# Tuning a minibinder against an acyl-CoA thioesterase

A phenylalanine on a loop marks one end of this site on the acyl-CoA thioesterase from unclassified Candidatus Arthromitus. From there the site runs along an open strand edge and a neighbouring helix. The 93-residue starting binder pairs its fourth strand with that edge and lays its first helix alongside. All the structures here, and every verdict on whether binding rises, falls or holds, are computed rather than measured.

Target sequence: MKSIRDIEVRYSETDQMGVVYHSNYLVWMEIGRTNFIKDIGFNMVDFERDGFLFPVYEMDIKFISPTRYDEKIYVETSIHKLSRVKMVYEQRILNDKNEEKTRAFVTIVCVTKDDFKITRFDRELKEFYDRCLKFLES

Starting binder: MSLRAVVFSLDDLEFPASLERDPRGGRWRVHFAAQTKEEAEALIEFGERLAEQVLALYAEDNPKADFRVRQRIFPADPDDPDSPLVLRIDIER

A model of the two together, with the target as the first chain:
Amino acid sequence: MKSIRDIEVRYSETDQMGVVYHSNYLVWMEIGRTNFIKDIGFNMVDFERDGFLFPVYEMDIKFISPTRYDEKIYVETSIHKLSRVKMVYEQRILNDKNEEKTRAFVTIVCVTKDDFKITRFDRELKEFYDRCLKFLES
Amino acid sequence: MSLRAVVFSLDDLEFPASLERDPRGGRWRVHFAAQTKEEAEALIEFGERLAEQVLALYAEDNPKADFRVRQRIFPADPDDPDSPLVLRIDIER
């Protein structure tokens, strides 16, 4: 399963020449991950209320070509890998001509909010884990 | 390679960083080391915001595309999981 989120590029996200600052790609990817969670029927706010965070422990991002202010872009998000304590997203940012701007693998880890220790989300958040496993197999 | 103390901030916390650059240009390695539990928790929760700041600095004098960024959080001593946490950011062309 792939989650798709359209992104509107804004002036504040670009330099004087209309080229997007790299830091905004990280923000767009985060929006894409949030959208993926919603698409599979969950909400990050509820996880935090239940005492869990999903911080990014690893990222591997390739910046392929620059994005300009006048481009329409979207974030594509899918699950690449799933284990008992971590999930690896594959994310791509493309324009409306399907030209790839950025490709990334983003590893999140489930931690308890109280002490920031890595924990088993296949046990602590079983319904979420099982849903992720279902969409990994699809 | 020119080592330089650069201070990055996250909310009210300041993170001294070591920045290593390839003398030929285009390759950076940045380390943020936590010295307190509060700093370690901030690296875990907000490490992406430090990556955003590093990328902003990189973009001042470097191409806007055709490069790769890697980020990892790990204990400073791999044989001691209670050793101070480090966030490392690698940029290469």

Each mutant is built on and compared with the current lead, initially this starting binder. Substitutions are always in the binder.

## 1. E52L, L55I and D66W

On the binder's helix, Glu52 touches target Ser23 and Leu26, and Leu55 touches target Leu26 and Phe63. Loop residue Asp66 makes a backbone hydrogen bond with that same Phe63. In our computational screen, replacing all three is predicted to weaken binding greatly.

Leu52 and Ile55 keep only target Leu26, while Trp66 trades the hydrogen bond for contact with target Lys62. A looser hold on target Phe63 may contribute, though no single substitution can be blamed.

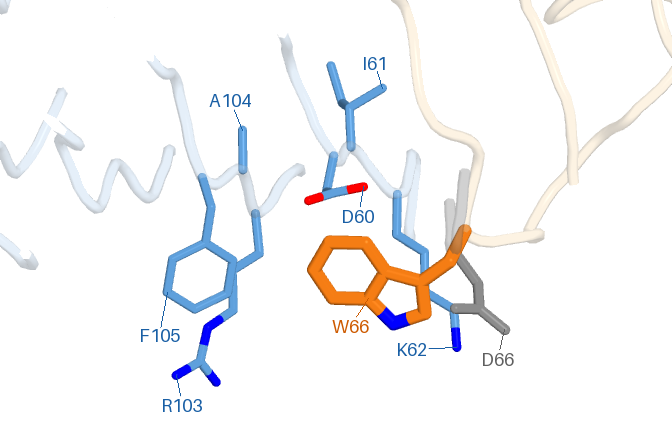
D66W near target Asp60, Ile61 and Lys62, with the old binder laid onto the new pose, the old side chain gray, the new one orange and target residues blue. The close-ups each come from a single predicted structure, whose polar contacts are dashed; the text goes by what most predictions agree on, which may be fewer bonds.

## 2. E48D

Helix residue Glu48 forms a salt bridge with target Arg33 and rests against target Val56 and Met59. With E48D, the binder is expected to bind far less tightly.

The mutant cannot be placed reliably on the target. Aspartate keeps the charge but is one methylene shorter, which suggests that reach matters here.

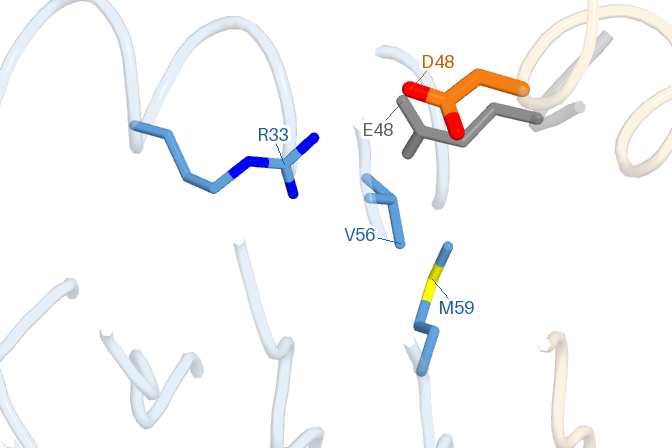
E48D with target Arg33, Val56 and Met59.

## 3. F74R

Phe74, on the binder's fourth strand, has no consistent contact with the target. The F74R change is predicted to hurt binding badly.

Arg74 gains a salt bridge with target Glu58 and leans on target Tyr57, while binder Ile44 loses touch with that tyrosine. These contacts do not readily explain so large a drop.

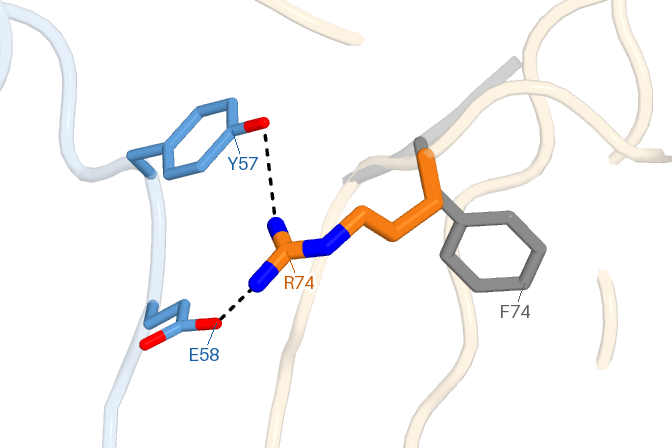
F74R beside target Tyr57 and Glu58.

## 4. E41I, D66R and Q71N

Helix residue Glu41 lies against target Phe116, Asp66 bonds to the backbone of target Phe63, and strand residue Gln71 pairs with target Met59. If you make these three substitutions, predicted binding goes down sharply.

Ile41 and Asn71 keep those partners, but Arg66 only grazes target Phe63 and Ile64. Binder Ile44, Glu45 and Leu55 lose contact with target Tyr57, Phe116 and Leu26 respectively, so the helix may be seated less well.

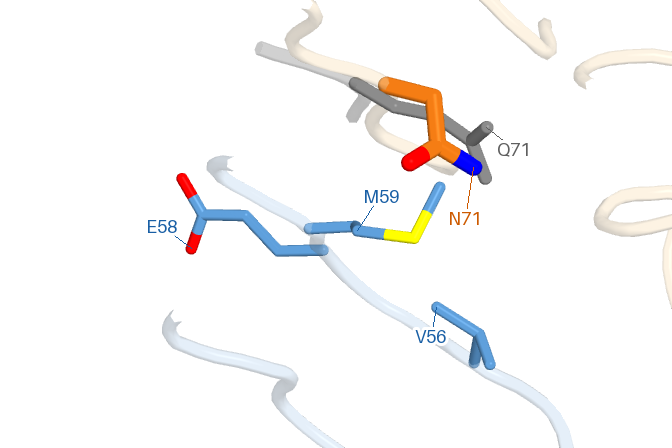
Q71N with target Val56, Glu58 and Met59.

## 5. D66Y, F67L and R70H

Binder Asp66 and Phe67 both bond to the backbone of target Phe63. Phe67 also sits against target His22 and Phe63, and Arg70 against target Asp60. Our screen predicts that this trio weakens binding severely.

No dependable binding arrangement emerges. The strand pairing may be disturbed, but there are no trustworthy contacts to show it.

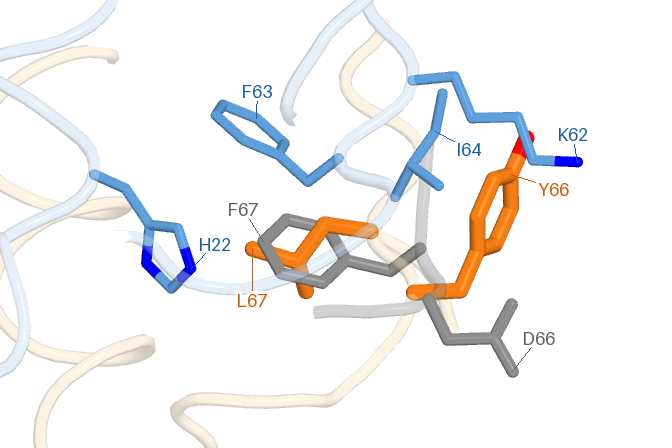
F67L and D66Y, laid onto the earlier design's pose, near target His22, Lys62, Phe63 and Ile64.

## 6. P63N, A65K and I73R

In the binder's loop, Pro63 brushes target His22 and Ala65 touches target Ser65. On the strand, Ile73 pairs with and leans on target Tyr57. With these substitutions, the binder is expected to bind much less tightly.

Its position on the target becomes uncertain. Removing proline could loosen the loop, and arginine lacks isoleucine's strong preference for strands, but the effects cannot be separated.

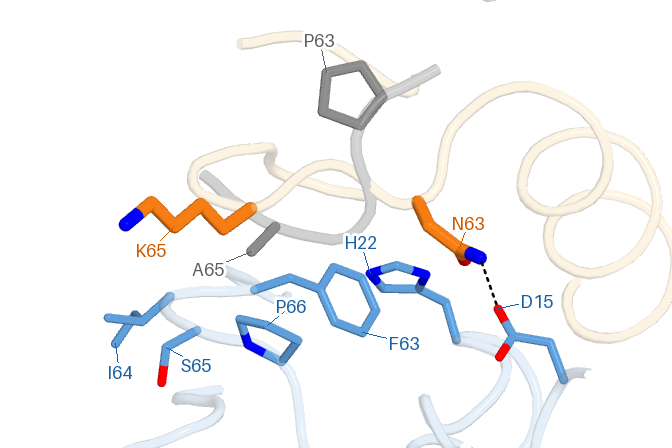
A65K and P63N near target Asp15, His22, Phe63 and Ser65.

## 7. E52L, R68T and R72I

Binder Glu52 touches target Ser23 and Leu26, while strand residues Arg68 and Arg72 form salt bridges with target Asp60 and Glu58. The combined change is predicted to hurt binding greatly.

The modelled complex is too uncertain to read. Removing both positive charges opposite an acidic strand is a plausible cause, although E52L, shared with mutant 1, may also contribute.

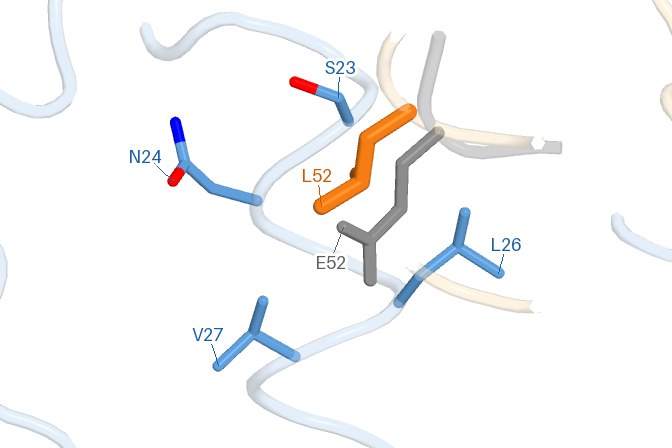
E52L with target Ser23, Asn24, Leu26 and Val27.

## 8. L55A, R68E and Q71M

Binder Leu55 contacts target Leu26 and Phe63, Arg68 bridges to target Asp60, and Gln71 pairs with target Met59. If you replace these together, computed binding falls steeply.

Again, no reliable placement is found. Alanine removes hydrophobic bulk and glutamate puts a negative charge opposite target Asp60. Either could be costly, so this says little about Q71M itself.

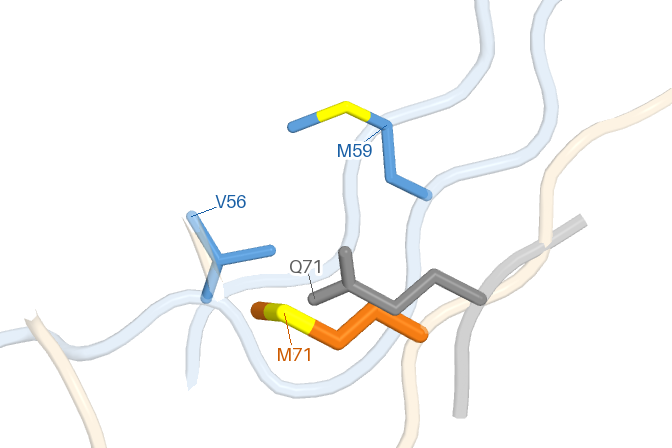
Q71M beside target Val56 and Met59.

## 9. E41Y, A51T and E52V

Along the binder's helix, Glu41 touches target Phe116, Ala51 scarcely reaches target Leu26 and Met59, and Glu52 touches target Ser23 and Leu26. In our screen, these substitutions are predicted to strengthen binding, and the mutant becomes the current lead.

Tyr41 lies on target Phe116, Thr51 now presses against target Leu26 and Met59, and Val52 keeps the Leu26 contact. Binder Gln71 also gains a hydrogen bond to the backbone of target Val56. Aromatic packing and a better-filled gap at position 51 are likely contributors, though neither is tested alone.

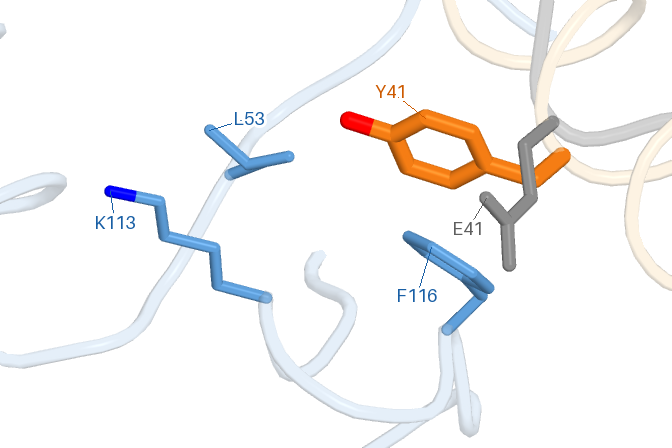
E41Y with target Leu53, Lys113 and Phe116.

## 10. D66P

In the current lead, Asp66 only skims target Phe63 and Ile64. With D66P, the binder is expected to bind more tightly, so the proline is carried forward.

Pro66 touches the same residues just as lightly, leaving the gain unexplained by its contacts. Proline restricts the backbone and may hold the loop in a shape suited to the strand pairing that follows.

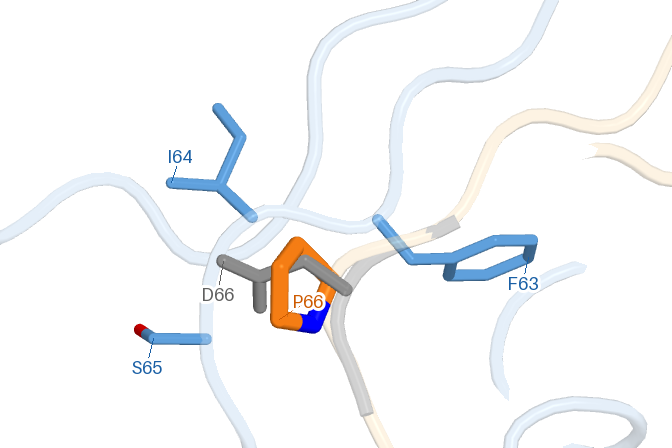
D66P near target Phe63, Ile64 and Ser65.

## 11. E14P, E48D and D79G

Binder Glu14, on the second strand, and Asp79, in a loop, make no lasting target contact. Glu48 still engages target Arg33, Val56 and Met59. This change is predicted to hurt binding substantially.

Asp48 only grazes those partners and forms no salt bridge, while binder Tyr41 loses the hydrogen bond it makes in the current lead to the backbone of target Asp115. Pro14 and Gly79 stay off the interface. They could affect the fold, but mutant 2 makes the shortened acid the main suspect.

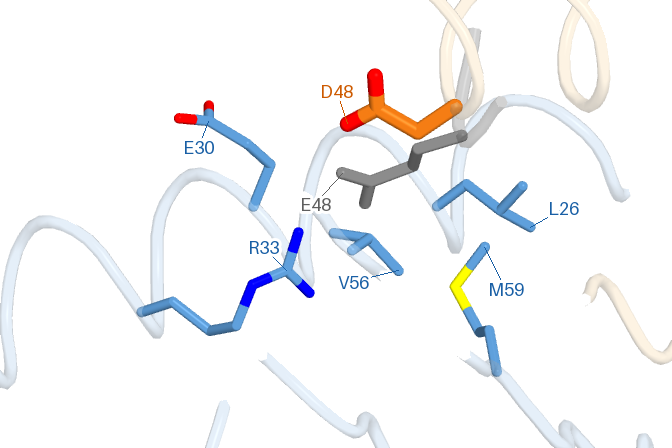
E48D among target Leu26, Glu30, Arg33, Val56 and Met59.

## 12. E45A, R68Q and Q71R

Binder Glu45 touches target Phe116, Arg68 engages target Asp60 and Lys62, and Gln71 bonds to the backbones of target Val56 and Met59. If you make all three substitutions, predicted binding goes down a long way.

Ala45 no longer reaches the target, and Gln68 loses the salt bridge. Arg71 keeps its hydrogen bonds, but binder Glu48 and Thr51 come away from target Met59. The cost probably reflects some mix of lost charge pairing and poorer helix packing.

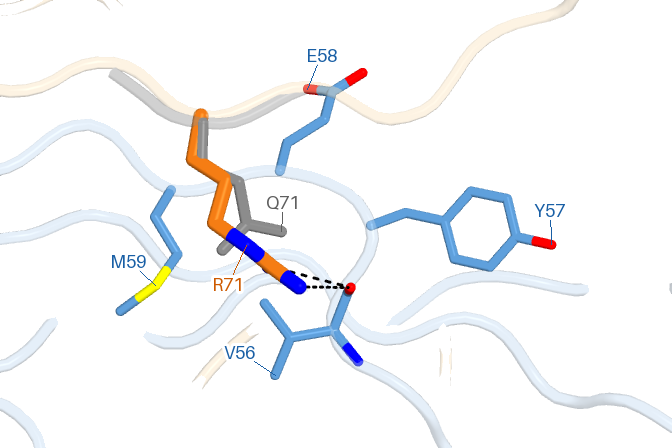
Q71R with target Val56, Tyr57, Glu58 and Met59.

## 13. E45V, T51I and R70K

Binder Glu45 rests on target Phe116, Thr51 on target Leu26 and Met59, and Arg70 on target Asp60. Our screen predicts that this set weakens binding greatly.

Lys70 keeps its partner, but Val45 loses target Phe116 and Ile51 loses target Met59. Binder Tyr41 and Ile44 also let go of target Asp115 and Tyr57, suggesting that the helix fits less well despite its more hydrophobic face.

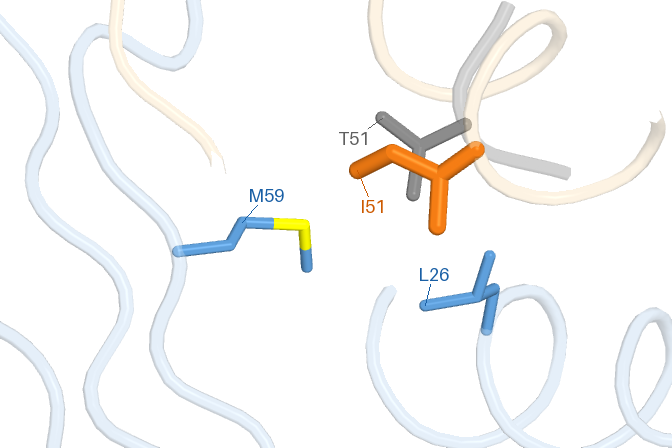
T51I beside target Leu26 and Met59.

## 14. Q71P, R72H and I73V

Binder Gln71 bonds to target Val56 and Met59, Arg72 touches target Glu58, and Ile73 pairs with target Tyr57. With this stretch replaced, the binder is expected to bind far less tightly.

No credible complex is obtained. Proline is the likeliest cause, since it lacks the backbone NH used in strand pairing and tends to distort a strand.

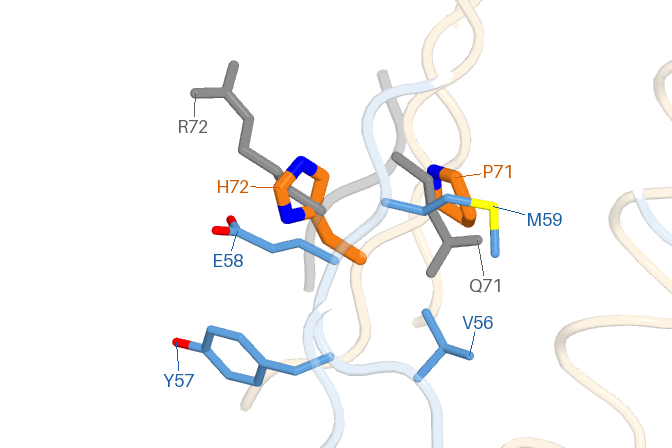
Q71P and R72H opposite target Val56, Tyr57, Glu58 and Met59.

## 15. V52R, F67V and Q71M

Binder Val52 touches target Leu26, Phe67 sits against target His22 and Phe63, and Gln71 bonds to target Val56 and Met59. The triple change is predicted to help binding, and all three substitutions join the current lead.

Arg52 reaches target Val27 as well as Leu26. Val67 keeps the backbone pairing but gives up the ring contacts, and binder Pro66 now settles against target His22 and Phe63. Met71 loses glutamine's side-chain hydrogen bond but lies along target Val56 through Met59, while binder Val69 gains packing with target Ile61. Broader packing plausibly explains the gain, with credit going to the set.

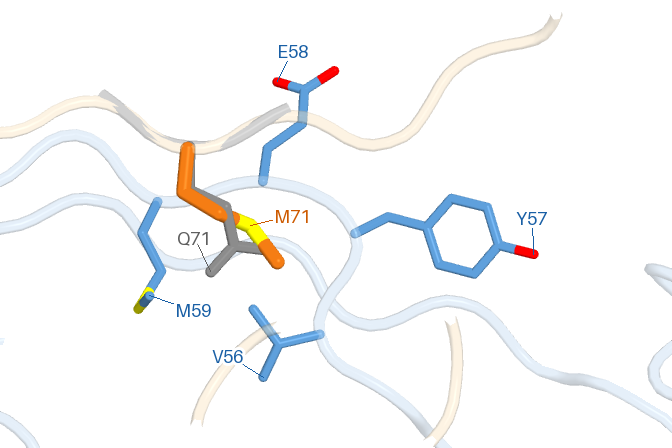
Q71M alongside target Val56, Tyr57, Glu58 and Met59.

## 16. I73V

Binder Ile73 leans on target Tyr57 and pairs with its backbone. If you make I73V, predicted binding stays roughly put, and the current lead is retained.

Val73 preserves both interactions, although binder Leu55 loses target Phe63 and Met71 loses target Tyr57. A smaller beta-branched residue apparently serves about as well.

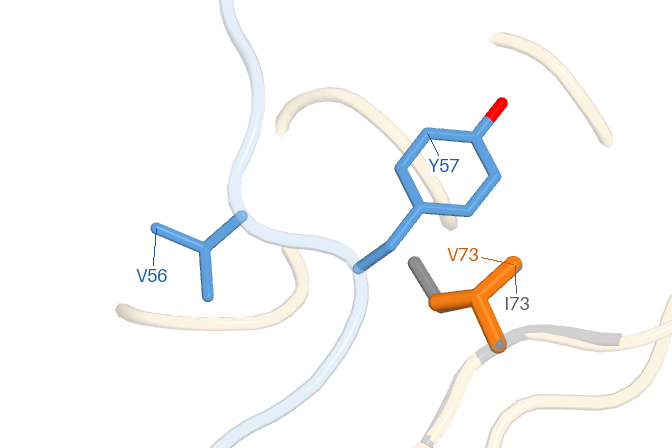
I73V with target Val56 and Tyr57.

## 17. R4K, F74R and P75L

Binder Arg4, on the first strand, and Phe74 and Pro75, on the fourth, have no persistent target contacts. In our screen, replacing them is predicted to leave binding essentially unchanged, so the current lead stands.

Arg74 forms a salt bridge with target Glu58 as binder Arg72 loses its own, which may amount to an even swap. Lys4 and Leu75 remain off the interface. The contrast with mutant 3 suggests that the effect of F74R depends on the surrounding sequence.

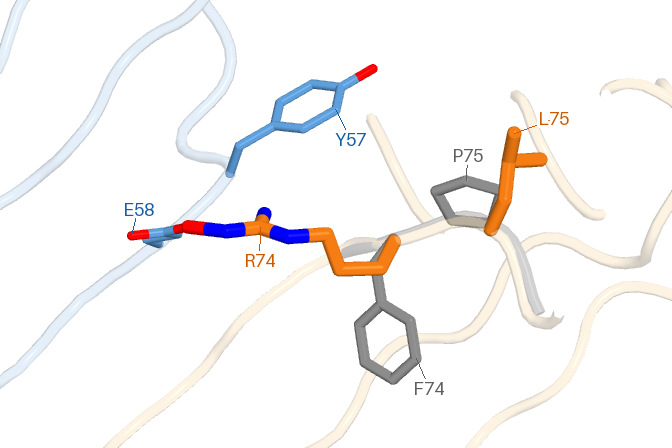
F74R and P75L near target Tyr57 and Glu58.

## 18. E45R

Binder Glu45 lies against target Phe116. With E45R, the binder is expected to bind about as tightly, and the substitution is not kept.

Arg45 maintains the contact despite the reversed charge. Since alanine and valine both lose it, length seems to matter more than charge here.

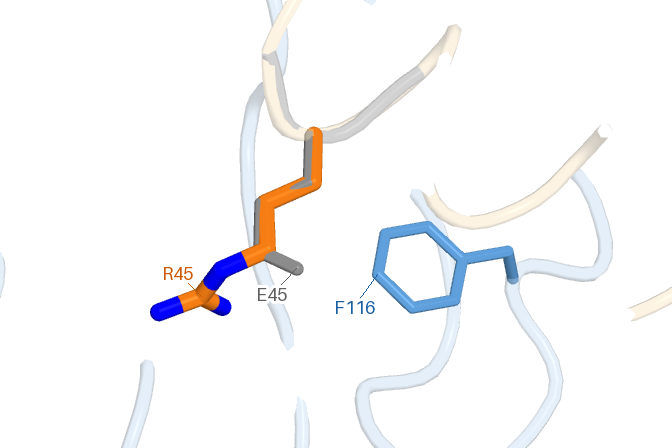
E45R beside target Phe116.

## What this target wants from a binder

The best design is mutant 15, predicted to bind far better than the starting binder. It carries E41Y, A51T, E52R, D66P, F67V and Q71M.

Final binder: MSLRAVVFSLDDLEFPASLERDPRGGRWRVHFAAQTKEEAYALIEFGERLTRQVLALYAEDNPKAPVRVRMRIFPADPDDPDSPLVLRIDIER

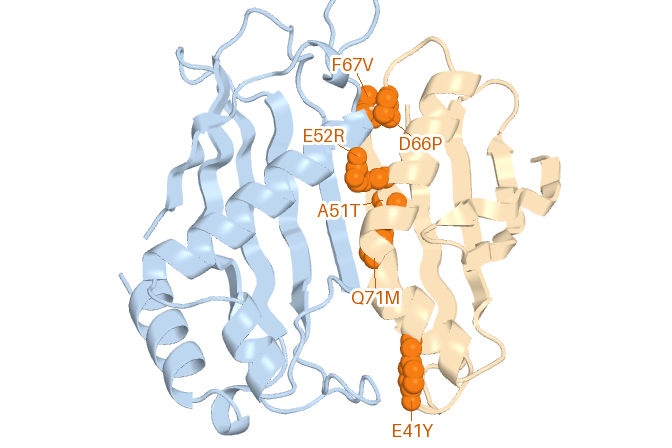
The whole final complex, with the target pale blue, the binder pale orange and side chains that differ from the start as orange spheres.

The predictions favor a binder strand whose positions 67, 69, 71 and 73 pair with the backbones of target Phe63, Ile61, Met59 and Tyr57. Valine suits 67 and 69, methionine suits 71, and isoleucine or valine suits 73. Between them, Arg68 and Arg72 complement target Asp60 and Glu58. Proline is favored just before the strand, at 66, the only gain traced to a single substitution.

On the helix, the favored combination puts Tyr41 and a long side chain at 45 against target Phe116, Ile44 against target Tyr57, and Glu48 within reach of target Arg33. Binder Thr51, Arg52 and Leu55 cover target Leu26, with Thr51 also meeting target Met59.

The predictions argue most clearly against shortening binder Glu48, and they show no benefit from arginine at 74. With less certainty, because the substitutions come in groups, they also disfavor proline at 71, short side chains at 45, removing the positive charge at 68, and changes that pull binder Ile44 away from target Tyr57.